The starting design is a 63-residue minibinder modelled against a bacterial nicotinate phosphoribosyltransferase, possibly just one domain of the enzyme. Nothing here was measured: every structure and every effect is a computer prediction.

Target sequence: MPHALVGYAGSTLRAAQMFHESVPDAPLTVLVDYFGKEITDSLEVANHLPELAASGRLAFRLDTHGGRFSEGLDTPQSYAVLDRHVPYATRGYRTDSELKHLMGTGVSVAAVWHLRETLDANGFDKVRIVASSGFGPDKCRMFSFAKAPVDVIGTGSFLPQIWSETYATADIISYNGKPCVKSGREFLLRK

Starting design: SRRIRRFFARLIDAPNDTLDMYVTTYSARLAAAFVARQLGRSFPDWKEIQVEDGDRIYRVRAN

Backbone model:
Amino acid sequence: MPHALVGYAGSTLRAAQMFHESVPDAPLTVLVDYFGKEITDSLEVANHLPELAASGRLAFRLDTHGGRFSEGLDTPQSYAVLDRHVPYATRGYRTDSELKHLMGTGVSVAAVWHLRETLDANGFDKVRIVASSGFGPDKCRMFSFAKAPVDVIGTGSFLPQIWSETYATADIISYNGKPCVKSGREFLLRK
Amino acid sequence: SRRIRRFFARLIDAPNDTLDMYVTTYSARLAAAFVARQLGRSFPDWKEIQVEDGDRIYRVRAN
């Protein structure tokens, strides 16, 4: 789902409905950071598309700008989220880059856990989470170390125009042999 | 024919770190080029990209 569609539709929910109406049989991945309401918009979409949410055909993509916290987070709240789910990640020495990826601005481990715990608390345990922003060595290592509850790490894509352009996507699965995505996604792993 | 395929790919970073991924595209050559373009900024010291293409490995080295 491109950013332009969300802007055109005027709301995340409307963009999700327009895309789903166009390709009703396909799984739906919804961009949820466009309006800075990652949690609110995710819950609104899931509540309005309950069949997709229940069947595992609905996913939310976090692509939050690196200069701001995801909705509902700041430094204390991000620390509290990590402490609930991965308490050992809040201890020990960390570089500034590692701290940013665990609990900082943008798509941090805490931001993913915050969305995951919120979805689960609302009965949306089958809804998947996609992350796509800035996955370099430190981010991959921190996501693996903290067992971040992300289903797919996407690197971007070329959108086809009239299906004549080159199409490519990449899904990151592991760093130094350690999975960066949730267990249960092993069909994406080499066999 | 122009079939979309799924390739296992590995980016080897300095000193000897590895990033594993699946790339969905038309060829191993395009997969390697896409990984270099999209991940090269996040892994500026990458050394090699390997893409499995059946029994063969397509390789691209940095520089």

The binder lays its second strand alongside the target strand that runs from Thr169 to Tyr175. Binder residues Thr18, Asp20, Tyr22 and Thr24 form backbone hydrogen bonds along this stretch and with the adjoining Asn176, while Leu19 rests on the target's Cys140, Ile172 and Tyr175. The binder's helix covers the neighboring surface, placing Phe34 against target residues Phe158 and Ala168 to Ala170, and Leu39 against Thr155. Each mutant is compared with the baseline, the best design so far.

## Mutant 1

M21R + F34E + F43Y comes out far behind in the prediction, with no reliable binding pose. In the baseline, the binder's Phe34 covers a largely nonpolar patch, Met21 grazes the target strand, and Phe43 lies on the target's Gly136 and Pro137. Burying charge at 21 or 34 is a plausible cost, though the substitutions cannot be separated.

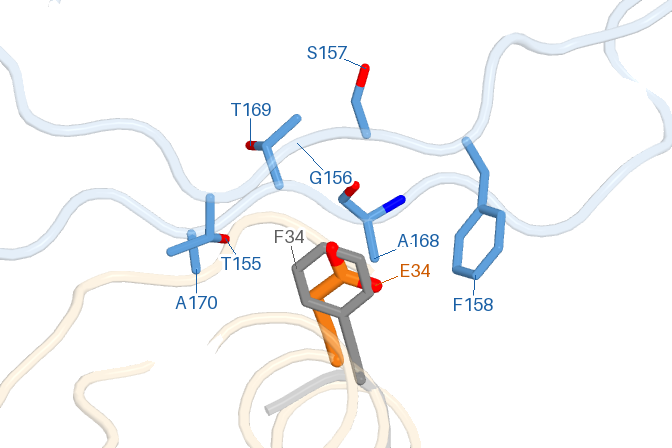
F34E laid onto the baseline pose, with the old side chain gray, the new one orange, and target residues including Phe158 and Ala170 blue. Dashes in these pictures mark polar contacts in a single prediction; only those that persist from model to model count as bonds in the text.

## Mutant 2

I4F + F34H is predicted to be harmful. The model cannot place it with confidence. The binder's Ile4 had rested on the target's Tyr167, and histidine keeps a ring at 34 but makes it more polar, which may suit the alanine-lined patch poorly.

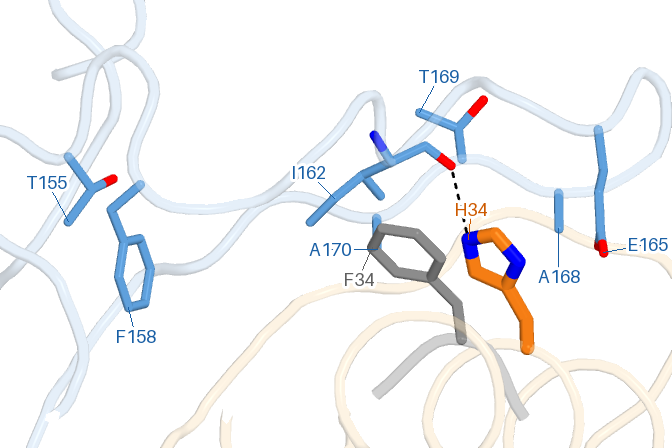
F34H near target residues Phe158, Ala168, Thr169 and Ala170.

## Mutant 3

For M21L + T24S + Y26F, predicted binding is weaker and the pose uncertain. The binder's Thr24 pairs with the target's Thr169 through its backbone, which serine could also do, although serine favors strands less. Binder position 26 loses its hydroxyl beside the target's Thr166 and Tyr167. No single culprit is evident.

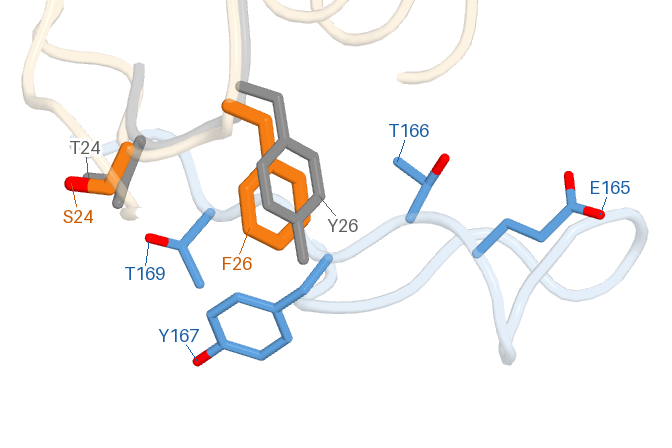
T24S and Y26F beside target residues Thr166, Tyr167 and Thr169.

## Mutant 4

M21L + F34L + S42Q comes out ahead in the prediction. Where Met21 made only glancing contact, the binder's Leu21 packs against the target's Asp171 and Ile172. Leu34 gives up target Phe158 but still covers Ala168 to Ala170, and Gln42 settles onto target Gly134 and Phe135, which serine only brushed.

The binder's Phe43 also gains contact with target Tyr175, while its Asp20 and Arg37 stop packing on Ile173 and Phe158, respectively. A smaller residue at 34 may let the helix seat better, but the credit belongs to the set. All three substitutions enter the baseline.

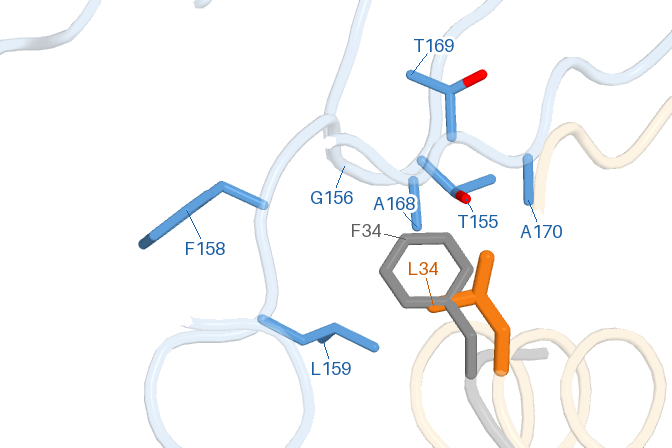
F34L among target residues Phe158, Ala168, Thr169 and Ala170.

## Mutant 5

D20E + L34R is strongly disfavored by the calculation, and no dependable pose emerges. The binder's Asp20 had hydrogen-bonded to the target's Ser174, a bond that the longer glutamate might overshoot. Arginine at 34 brings bulk and charge to the patch that leucine covered, again suggesting that this site prefers nonpolar side chains.

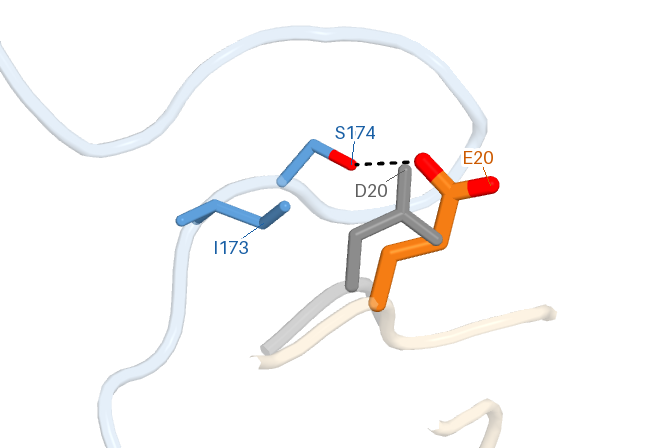
D20E next to target residues Ile173 and Ser174.

## Mutant 6

Y22I + Q38N is expected to be a stronger binder. The binder's Ile22 retains the backbone pairing with target Asp171 and the packing on Ile173, while dropping tyrosine's contacts with Leu188 and Leu189. On the helix, Gln38 had only skimmed the target. The shorter Asn38 packs on target Thr155 and hydrogen-bonds to it and to the Gly156 backbone.

Nearby, the binder's Asp20 regains target Ile173 and its Leu21 reaches Ala170. Better amide placement and isoleucine's preference for strands could both contribute. Both substitutions are carried forward.

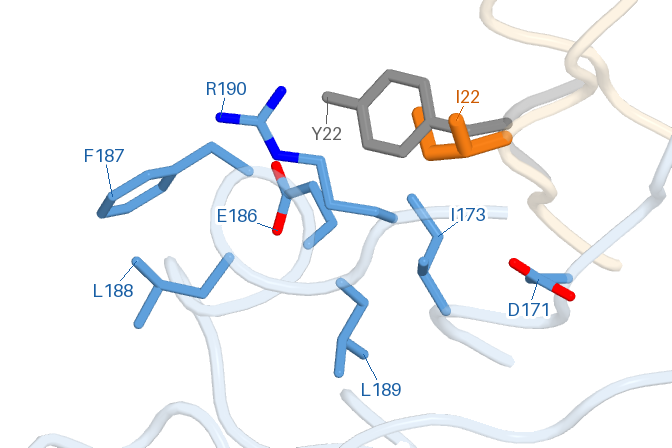
Y22I with target residues Asp171, Ile173, Leu188 and Leu189.

## Mutant 7

With R37Q + L39Y, predicted binding is much weaker. The binder's Arg37 had no stable contact, and Gln37 merely grazes the target's Trp163. Tyr39 leaves leucine's place on target Thr155 to pack on Ala170 and Ile172 and hydrogen-bond to the Ala170 backbone. The whole binder shifts, and its Asn38 loses the bond to target Gly156. The ring may be too large for the original arrangement, so new contacts need not mean a better fit.

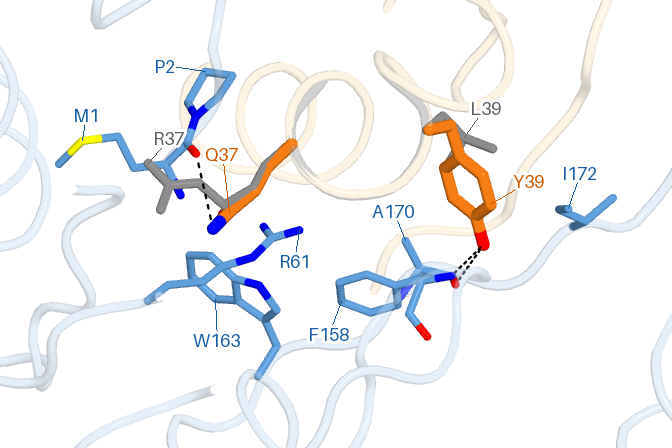
L39Y and R37Q, with the old binder laid onto the new pose, near target residues Trp163, Ala170 and Ile172.

## Mutant 8

N16S + D17T + Y26F falls far behind in the prediction and has no well-defined pose. In the baseline, the binder's Asn16 brushes target Asn176, Asp17 hydrogen-bonds to Tyr175 and Asn176, and Tyr26 leans on Thr166. Changing two neighbors together may disturb the entry into the pairing strand.

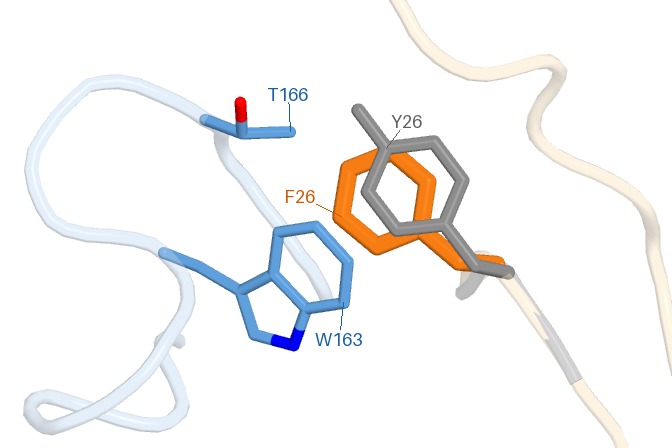
Y26F laid onto the baseline pose beside target residues Trp163 and Thr166.

## Mutant 9

D13T + I22E + Y26F is predicted to be harmless, though no improvement. The binder's Glu22 preserves the backbone pairing and the packing on target Ile173, and adds contact with Leu188. It forms a salt bridge with target Arg185 but sits near the like-charged Asp171, effects that may cancel.

Binder positions 13 and 26 lose their contacts with the target, Asp17 lets go of target Asn176, and Gln42 gains a bond to the target's Gly136 backbone. Y26F is thus tolerable in at least this setting. The baseline is unchanged.

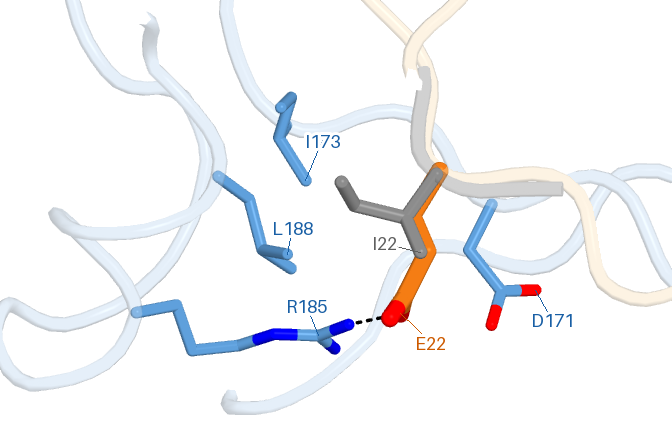
I22E among target residues Asp171, Ile173, Arg185 and Leu188.

## Mutant 10

The calculation heavily disfavors T18F + Y26F + L34G and finds no convincing pose. Glycine removes the binder side chain that covered target Ala168 to Ala170, and it tends to destabilize helices. Phenylalanine at 18 adds bulk where the binder's backbone bonds to target Asn176. Either seems a likelier cause than Y26F.

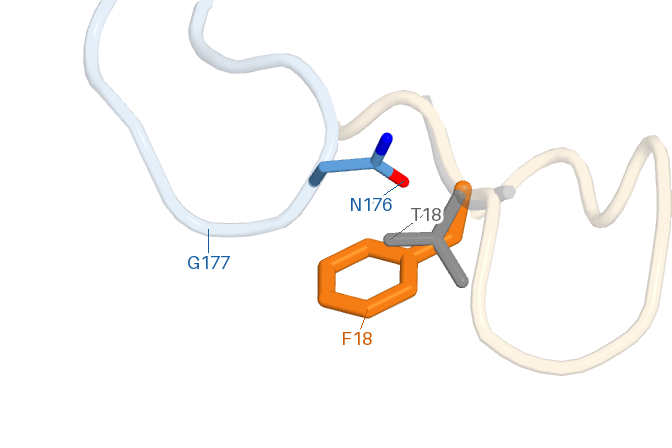
T18F laid onto the baseline pose by target residues Asn176 and Gly177.

## Mutant 11

R6L + D17H + T18S is expected to be a much weaker binder, and its placement is unresolved. The binder's Arg6 had only fleeting contact with target Glu186 and Phe187, whereas Asp17 and Thr18 held the end of the strand against Tyr175 and Asn176. As in mutant 8, altering two residues here may loosen that end.

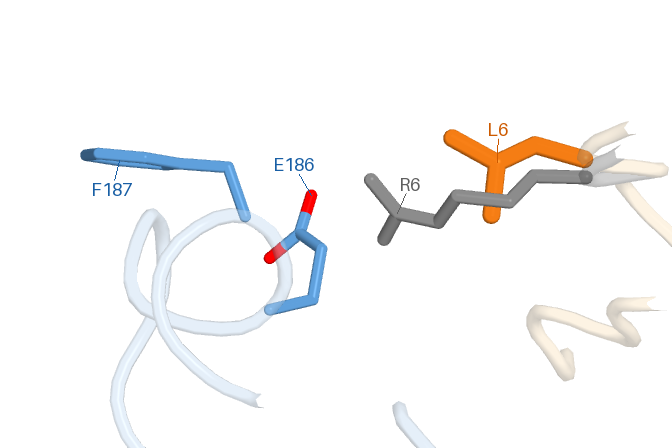
R6L laid onto the baseline pose near target residues Glu186 and Phe187.

## Mutant 12

D13L + L39F is predicted to be very harmful, leaving no trustworthy pose. The binder's Asp13 scarcely met target Pro137, and replacing it was tolerated in mutant 9. Suspicion therefore falls on position 39, where a second aromatic replacement for the leucine on target Thr155 accompanies a large decline.

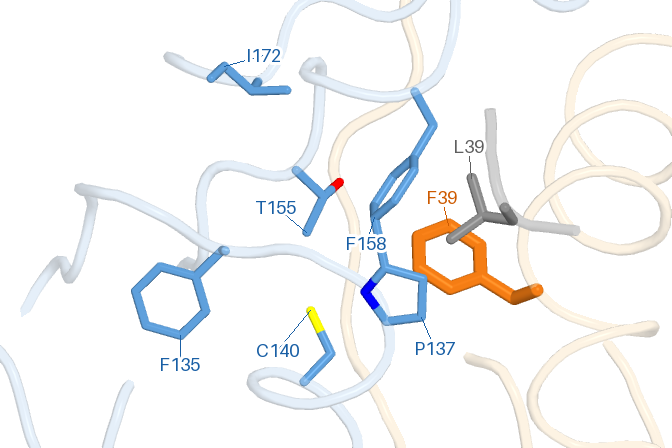
L39F surrounded by target residues Phe135, Thr155, Phe158 and Ile172.

## Mutant 13

L34F + N38K comes out far behind in the prediction. The binder's restored Phe34 touches more of the target than leucine did, adding Ser157 and Phe158. Lys38, however, only skims target Thr155 and Ser157, and asparagine's hydrogen bonds are gone.

The binder's Thr25 gains a bond to the target's Tyr167 backbone, but Leu21 loses Ala170 and Phe43 loses Tyr175. These are contacts gained in earlier mutants, which suggests that the larger side chains unsettle a snug fit.

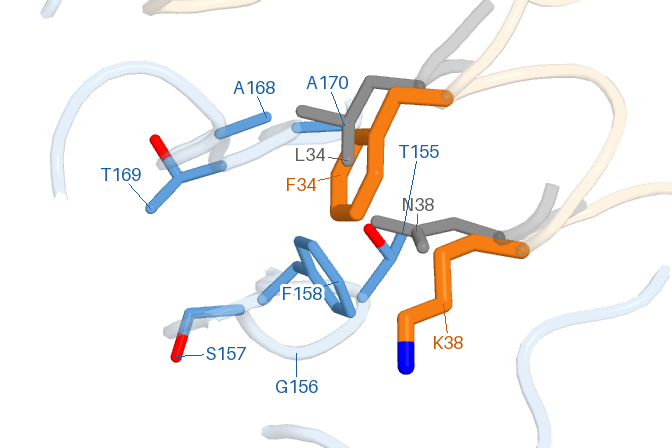
L34F and N38K against target residues Thr155, Gly156, Ser157, Phe158 and Ala170.

## Mutant 14

D17E + T24E leaves predicted binding essentially unchanged, so the baseline stands. The binder's Glu17 loses aspartate's hydrogen bonds and only brushes target Tyr175 and Asn176, implying that those bonds are dispensable. Glu24 keeps the pairing with target Thr169, as one would expect of a contact made through the backbone.

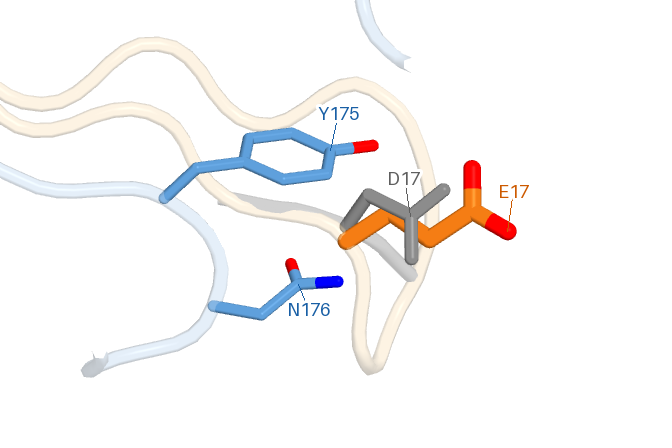
D17E beside target residues Tyr175 and Asn176.

## Mutant 15

Predicted binding is far weaker for L19F + L30I + R37Q, which the model cannot dock reliably. Of the binder residues replaced, only Leu19 had a lasting contact, against the target's Ile172 and Tyr175. A ring may crowd that spot, although the other two substitutions could affect the helix itself.

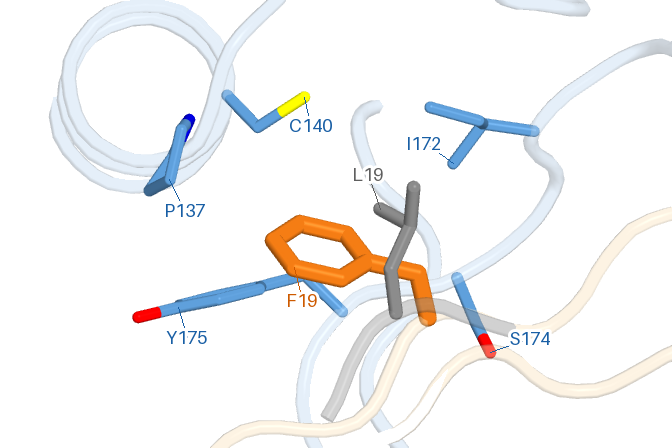
L19F near target residues Cys140, Ile172 and Tyr175.

## Mutant 16

R37L + Q42N is sharply disfavored by the calculation, with no settled pose. Asparagine may be too short to reach target Gly134 and Phe135 as the binder's Gln42 does. Arg37 had no stable target contact, yet every mutant replacing it has fared badly, so a role within the binder cannot be excluded.

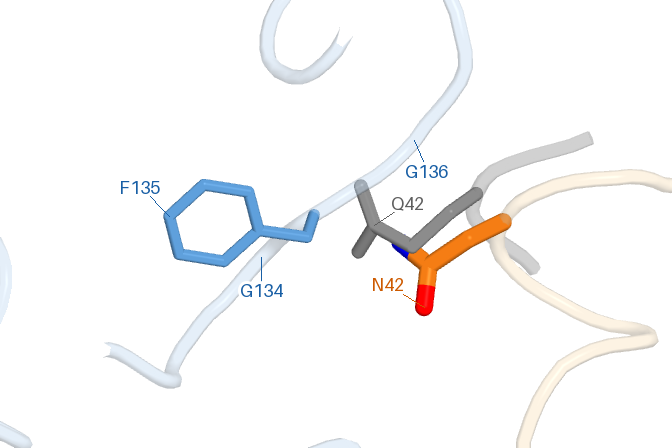
Q42N beside target residues Gly134, Phe135 and Gly136.

## Mutant 17

L30A is predicted to be helpful and joins the baseline. As a lone substitution it takes the credit, but the contacts do not explain the gain. Neither leucine nor alanine at binder position 30 holds a contact with the target, and the binder's Asn38 even loses its bond to the target's Gly156 backbone. Alanine's strong helix preference or smaller size may be responsible.

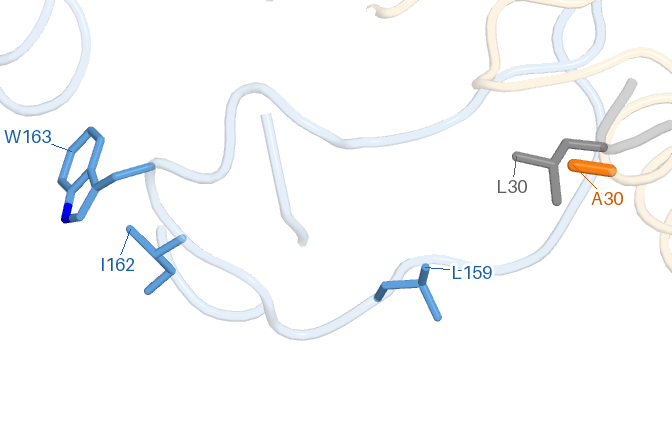
L30A near target residues Leu159, Ile162 and Trp163.

## Mutant 18

R6M + L19I + L34F ends up far behind in the prediction and lacks a credible pose. The binder's Arg6 only grazed the end of the target chain. Isoleucine moves the branch point of the side chain resting on target Ile172 and Tyr175, and phenylalanine again enlarges position 34. Either could spoil the packing, but neither is tested alone.

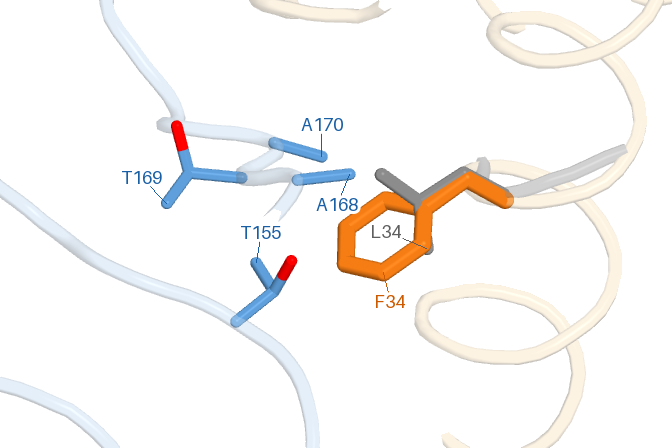
L34F laid onto the baseline pose over target residues Thr155, Ala168, Thr169 and Ala170.

## The resulting design

The best design is mutant 17, which carries M21L + Y22I + L30A + F34L + Q38N + S42Q. It comes out far ahead of the starting design in the prediction, and its interface is modelled with confidence.

Final sequence: SRRIRRFFARLIDAPNDTLDLIVTTYSARAAAALVARNLGRQFPDWKEIQVEDGDRIYRVRAN

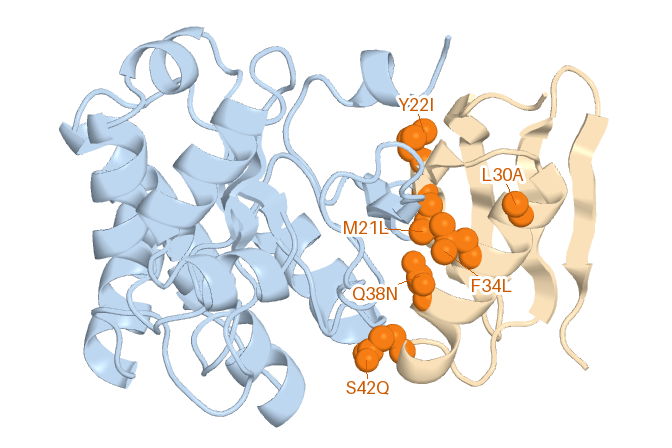
The final complex, with the target pale blue, the binder pale orange, and side chains that differ from the start as orange spheres.

The predictions favor a binder that pairs a strand with the target from Thr169 to Asn176, using the backbone at binder positions 18, 20, 22 and 24. Positions 22 and 24 tolerate different side chains, including glutamate, and so does 17. The favored design keeps Thr18, and Asp20 for its bond to target Ser174.

Beside the strand, the calculation prefers medium-sized nonpolar side chains: binder Leu19 on target Ile172 and Tyr175, Leu21 on Ala170 to Ile172, Leu34 on Ala168 to Ala170, and Leu39 on Thr155. It also favors a short amide at binder position 38 to bond with target Thr155, a longer one at 42 to reach Gly134 and Phe135, and alanine at 30. The binder's Phe43 remains on target Gly136, Pro137 and Tyr175.

The substitutions to avoid are charge, histidine, glycine or a return to phenylalanine at binder position 34, aromatic rings at 19 or 39, and lysine at 38. Replacing Arg37 also calls for caution. These warnings all come from combined substitutions, but together they suggest that the modelled site rewards a close fit more than added bulk.